# Designing a nanobody against a DUF503 domain protein

Our target is a DUF503 domain-containing protein from an Acidobacteriota bacterium.

Target sequence: MRSRVVTFSFRTDVSGERQDQILNEIAGWKQIEGASHLNRDAKLGLLQRLCYAYVSHDADTDDVVRRLNEFPEIETASEPPRRHL

Starting nanobody, numbered sequentially like the target: QVQLQESGGGLVQPGGSLRLSCTASESSLTIVLEGWYRQISGKERELVARILSTGSYTDYSDSVKGRFTITRDNTKNTVYLQMNSLKRGDTAVYYCNALAFLGLIELDIWGQGTQVTVSS

The predicted pose of the binder on its target:
Amino acid sequence: MRSRVVTFSFRTDVSGERQDQILNEIAGWKQIEGASHLNRDAKLGLLQRLCYAYVSHDADTDDVVRRLNEFPEIETASEPPRRHL
Amino acid sequence: QVQLQESGGGLVQPGGSLRLSCTASESSLTIVLEGWYRQISGKERELVARILSTGSYTDYSDSVKGRFTITRDNTKNTVYLQMNSLKRGDTAVYYCNALAFLGLIELDIWGQGTQVTVSS
């Protein structure tokens, strides 16, 4: 079973360098199995600032979302609804 | 419709090597190839290797660390799994997985699978 994913976006005034620093910090959390921009090369600014992270199977996803929303640089974080194709 | 094309499976002797490829079809959706899971007969599908969209993070199950290597080529929309030092316990159907997003809805996309059989 694939790990749960959370998504989050950076505010528009956060530099790419600062975004990378925060992603590296988040990737070090015990509850996180990796975090990255969804598409760094996206032309739409909203998509360019969109990120995702895998949440460890034994972690509380709601707690991860709350921690992410504590960053002033993060505009929003949530667990997306999931559909299988 | 998004399709994941897997290739590279087959029959190999213990100690041998195989290289799996997974290519995503072109789509209007934002698609992120994640990596590979496998299903050993009679067991649940398990993570084998995962690589994030930038290539900055890789994750391997303990059973394959040091033997398997995942890489990606974003210009070809492809992820690769190099499998070295194969053991009979690696026999499984290997599935490519991708995330796609339709707006904020996560779509979980799987390939049809490719058989890897390690037998002497």

Every structure here is a model, and every verdict on binding is a prediction from it, not a measurement.

## CDR2 and the base of CDR3

We begin with R50G in the binder, which is predicted to weaken affinity. R50 forms a salt bridge with target E33 and rests against target Y54. Glycine can do neither, which may be why the variant has no reliable pose.

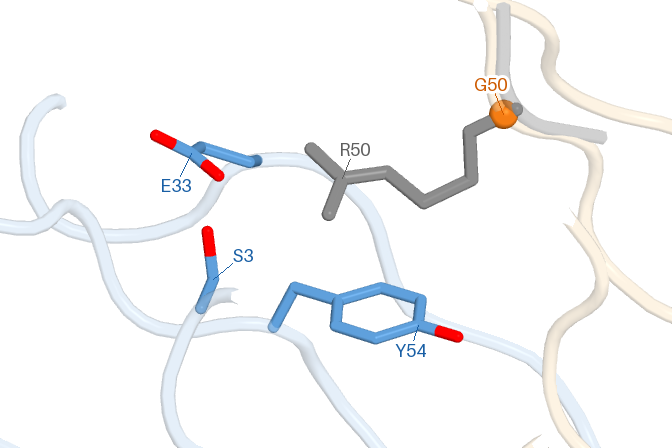
R50G laid onto the earlier pose near target E33 and Y54, with the old side chain gray, the new one orange and target residues blue. The close-ups each come from a single predicted structure, whose polar contacts are dashed; the description keeps to bonds found in a majority of the models.

For L99E, the forecast is an improvement over the parent sequence, our best design so far. The leucine lies against target R2 and Y52; the glutamate instead forms a salt bridge with target R82. An acid plausibly suits this arginine-rich patch, though the whole pose also shifts, bringing binder L33 onto target Y54. We keep the change.

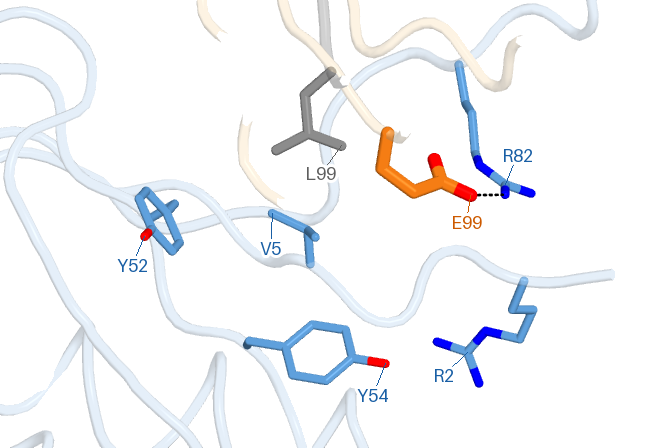
L99E with target R2, Y52 and R82.

Should the binder carry L33M and L104I, its affinity is expected to rise. Methionine retains the contact with target Y54, while I104 only grazes target L47, where leucine packed. Binder V32 joins in on target Y54, and the new E99 salt bridge disappears. We cannot divide the credit, and both changes enter the parent sequence.

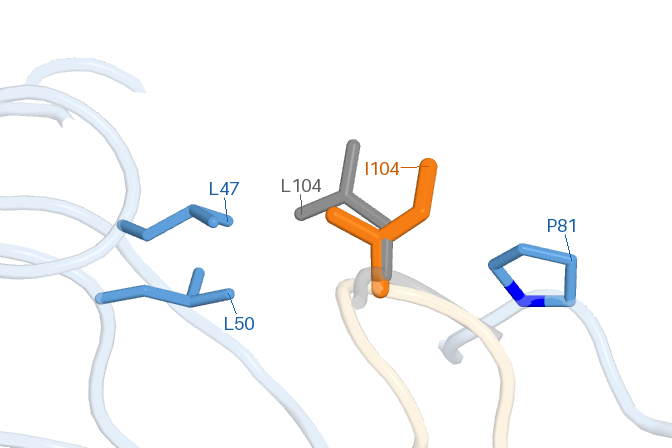
L104I beside target L47, L50 and P81.

## CDR1 and the CDR3 backbone pairing

Next, M33N lowers predicted affinity. Asparagine still touches target Y54, but binder V32 loses that ring and binder S53 loses its hydrogen bond to target Y52. Although the E99 salt bridge returns, a short polar side chain seems a poorer fit than methionine.

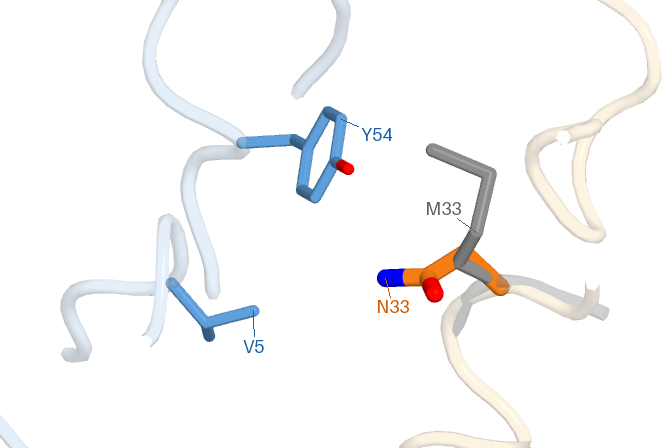
M33N near target V5 and Y54.

With I104R, E106D and D108E together, we compute a steep decline and get no dependable pose. Binder I104 has little contact to lose. Binder E106 and D108, however, both form salt bridges with target R82, and their backbones hydrogen-bond along target P81, R83 and L85. Altering their reach may disturb that arrangement, but so might the added arginine.

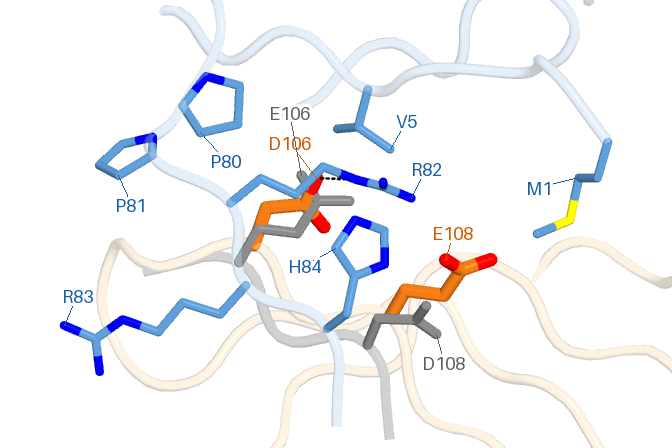
E106D and D108E along target P80 through H84.

Give the binder L107Y, and its affinity is expected to fall sharply. Leucine contacts target L85, and tyrosine adds target R83. Elsewhere, hydrogen bonds to target L38 and Y52 vanish while polar contacts with target E33 appear. The local contacts do not explain so large a loss.

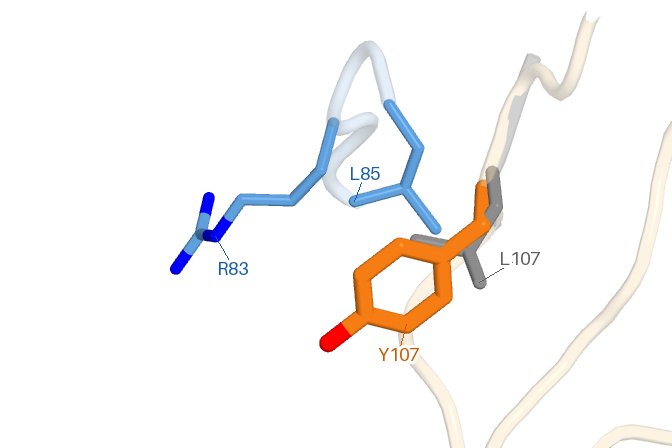
L107Y with target R83 and L85.

The pair M33F and E106K greatly weakens predicted affinity, leaving no trustworthy pose. One change puts a rigid ring where methionine meets target Y54. The other puts a positive charge where glutamate pairs with target R82. Repulsion is a reasonable suspicion, but this trial cannot separate the two.

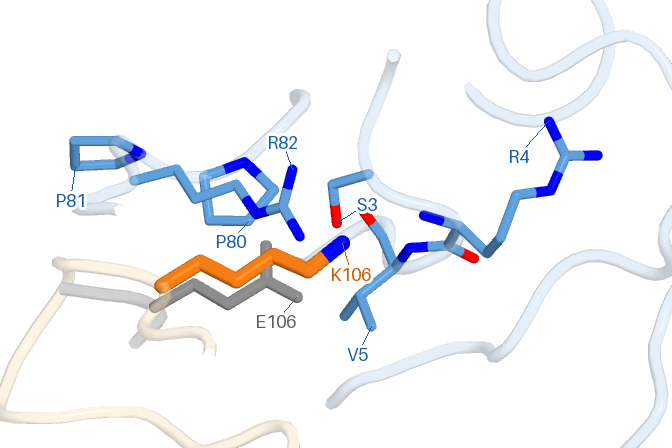
E106K laid onto the earlier pose, near target S3, V5 and R82.

For T30W with T54I, the prediction again falls far below the parent sequence, and the pose is uncertain. Binder T30 packs against target L38 and hydrogen-bonds to its backbone; binder T54 merely brushes target G34 through S36. Both changes remove a hydroxyl and add bulk, and either could be responsible.

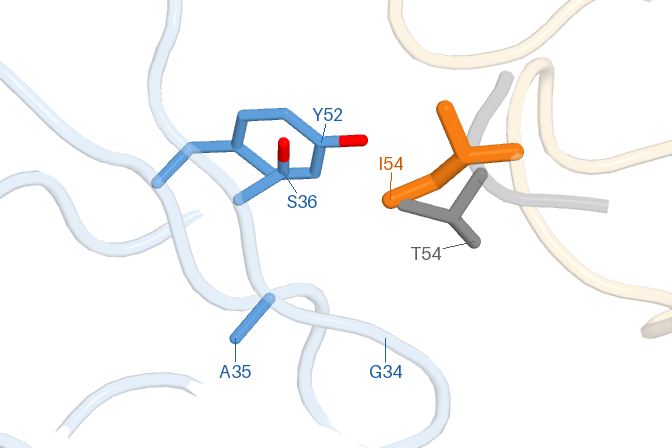
T54I near target G34, A35, S36 and Y52.

If we try L107K, affinity is expected to drop. Leucine's contact with target L85 gives way to a positive charge beside target R83. Binder D108 also loses its salt bridge and a backbone hydrogen bond, so repulsion may be loosening the neighboring pairing.

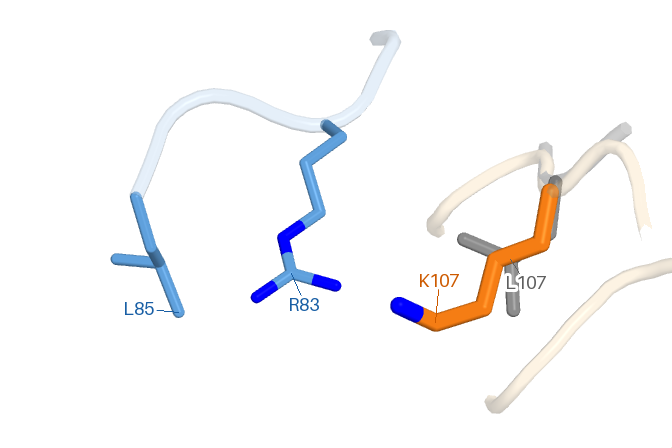
L107K beside target R83 and L85.

## Aromatic side chains and their neighbors

F101Q carries a large predicted penalty. The phenylalanine covers target V5, T7, L38 and P80, a mostly nonpolar patch. Polar glutamine presumably cannot replace that broad ring, and the model finds no convincing pose.

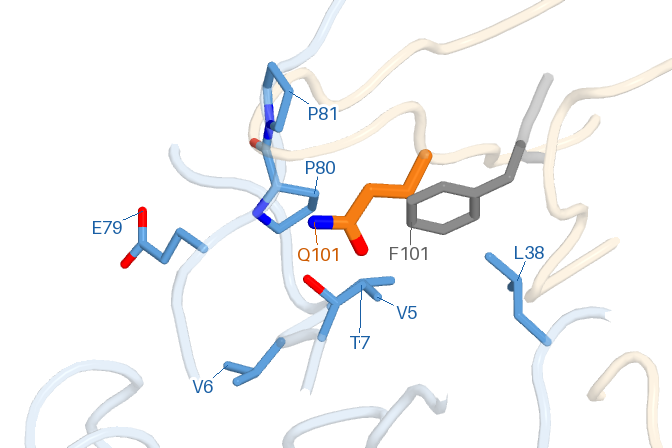
F101Q laid onto the earlier pose, among target V5, T7, L38 and P80.

Now L29F, Y57F and L107Y together give a computed improvement. Binder position 29, previously without a steady contact, reaches target L85. F57 stays against target E33, and Y107 touches target R83 and L85. Remember that L107Y alone fared very badly, so context matters. Perhaps the rings at 29 and 107 cooperate around target L85, though Y57F may contribute too. All three are carried forward.

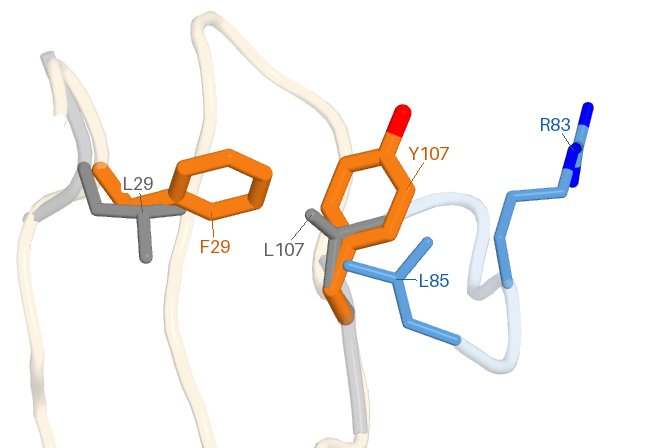
L107Y and L29F with target R83 and L85.

With I105V, we expect affinity to hold about steady. Both residues lie against target P81 and R83, so the extra carbon appears dispensable. The parent sequence keeps isoleucine.

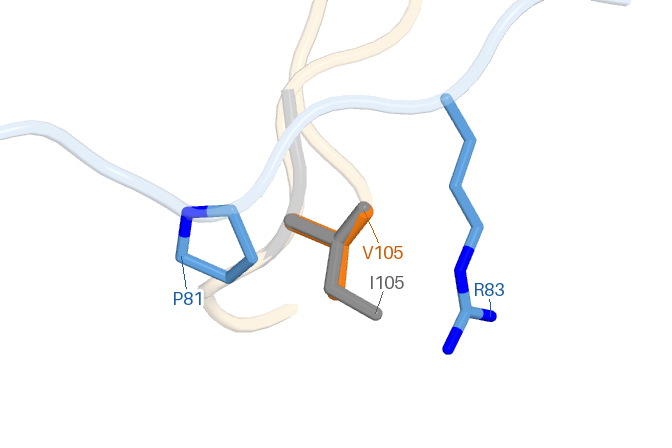
I105V against target P81 and R83.

Combining M33N and Y107L reduces predicted affinity. Asparagine still meets target Y54, but binder V32 again lets go of it. Leucine gives up target R83, and binder F29 loses target L85. That fits cooperation between the rings, but M33N was unfavorable by itself and could account for the decline.

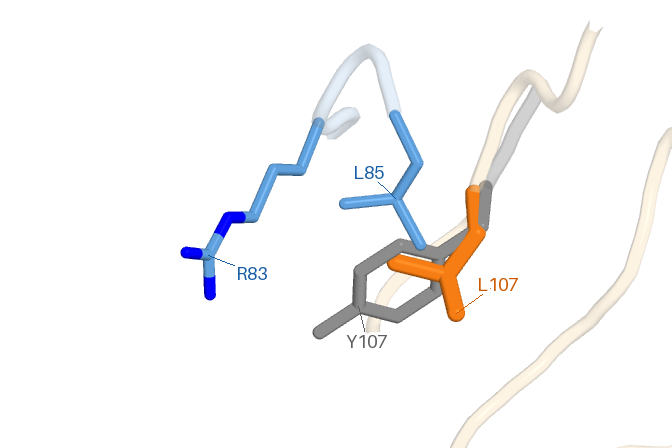
Y107L beside target R83 and L85.

## CDR1, CDR2 and the rim of CDR3

For I31P, the model predicts a gain over the parent sequence. Neither residue makes a steady target contact, so the effect is probably indirect, with proline restricting the shape of CDR1. Binder S53 regains its hydrogen bond to target Y52, and binder S56 gains one to the backbone of target E33, although the R50 salt bridge goes. We keep the proline.

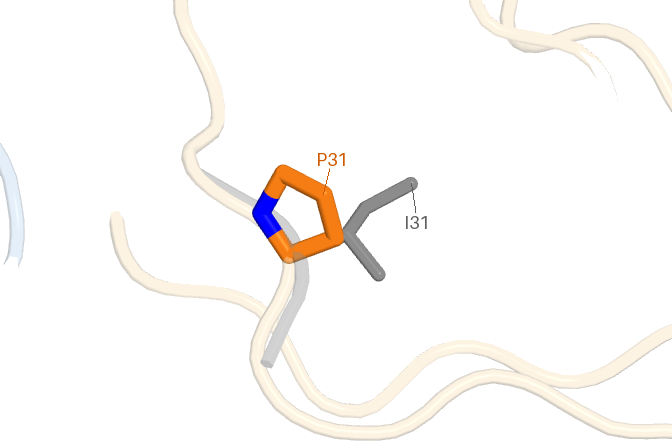
I31P, with no target residue close enough to be drawn.

Should we introduce F29H, S53Y and I105F, affinity is expected to plunge. Histidine loses target L85, and tyrosine gives up serine's hydrogen bond to target Y52. F105 keeps target P81 and R83 but not R82. Any of these losses could matter.

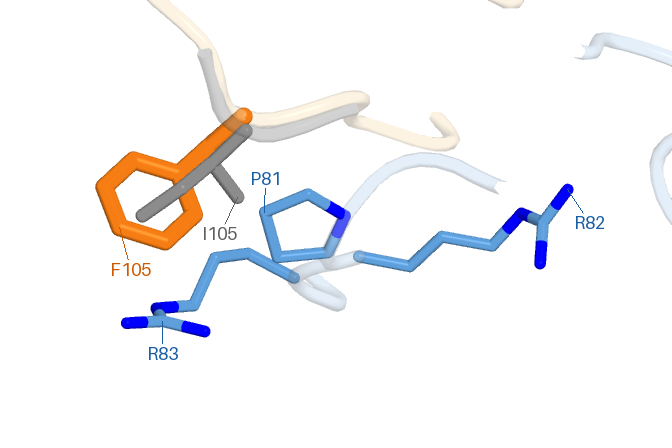
I105F with target P81, R82 and R83.

L52Y, G103R and I105Y together weaken predicted affinity substantially. Binder Y52 gains a hydrogen bond to target E33 but loses target G34; binder R103 reaches target L47; binder Y105 loses target R82. The hydrogen bonds from binder S53 and S56 also disappear. The added bulk may be displacing CDR2, though no single change is isolated.

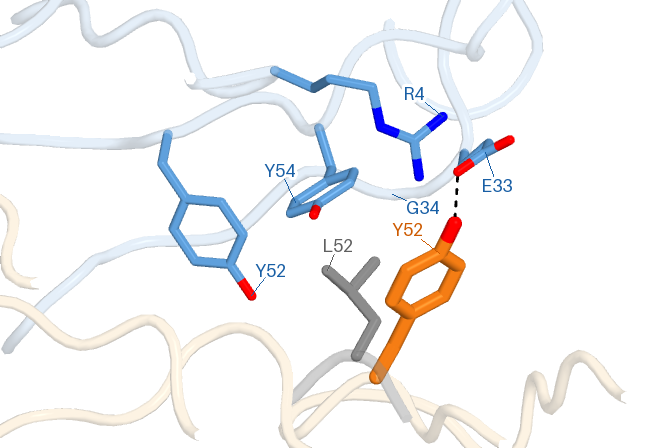
L52Y near target E33, G34 and Y54.

For M33F alone, we compute a severe decline. The ring still touches target Y54, but binder V32 no longer does, and binder S53 loses its hydrogen bond. Since asparagine also falls short, both shape and nonpolar character seem to matter here, with flexible methionine offering a suitable combination.

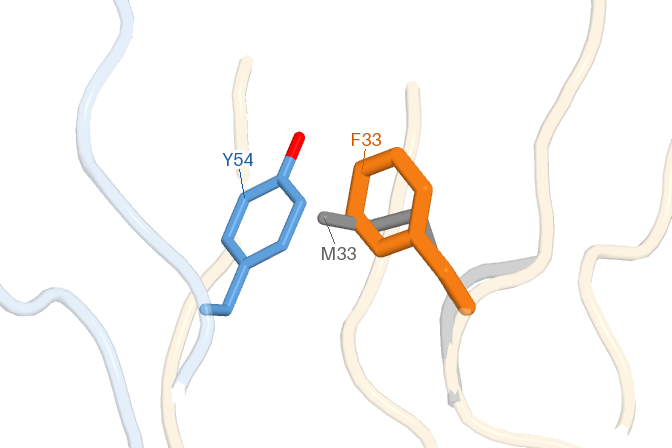
M33F against target Y54.

Put in L52Q and Y107F, and expected affinity falls a long way. Glutamine makes only glancing contact where leucine covered target E33, G34 and Y54, and the S53 and S56 hydrogen bonds go with it. F107 retains target R83 and L85, though binder F29 loses the latter. The contacts point toward L52Q without proving it.

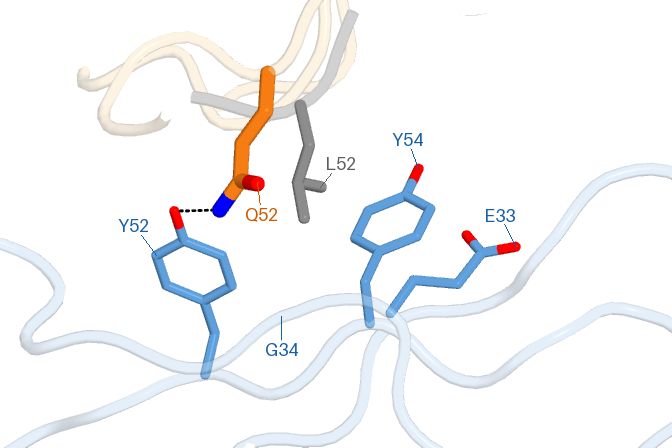
L52Q near target E33, G34, Y52 and Y54.

## What this target wants

The best design carries L29F, I31P, L33M, Y57F, L99E, L104I and L107Y. It is predicted to bind far better than the start, with a confidently modelled interface.

Its sequence: QVQLQESGGGLVQPGGSLRLSCTASESSFTPVMEGWYRQISGKERELVARILSTGSFTDYSDSVKGRFTITRDNTKNTVYLQMNSLKRGDTAVYYCNAEAFLGIIEYDIWGQGTQVTVSS

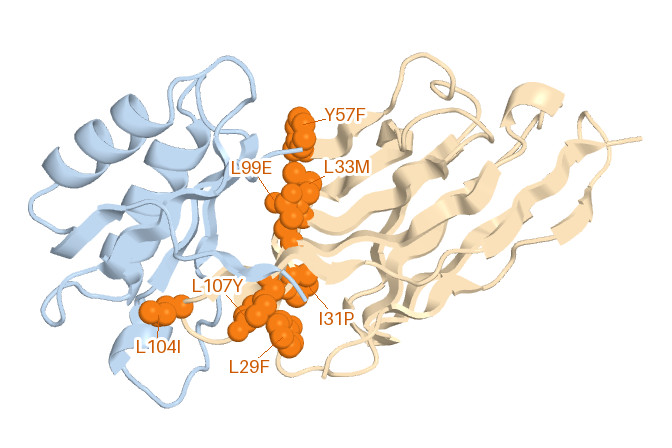
The final complex, with the target pale blue, the binder pale orange and side chains that differ from the start shown as orange spheres.

The predictions favor a CDR3 that pairs its backbone with target P81 and R83, with acids at binder positions 99, 106 and 108 near the target's basic tail. They favor aromatic F101 over the patch around target V5 and L38, and either isoleucine or valine at binder position 105. Binder Y107 is favored only in company, here with F29 and F57.

Around target E33, Y52 and Y54, the favored binder has flexible M33, long polar R50, nonpolar L52, and small hydrogen-bonding serines at 53 and 56. Proline at binder position 31 helps without touching the target.

The models argue against lysine near target R82 and R83, glycine at binder position 50, glutamine at 101, and asparagine or phenylalanine at 33. Added bulk in CDR2 also looks risky, although it is tested only in combinations.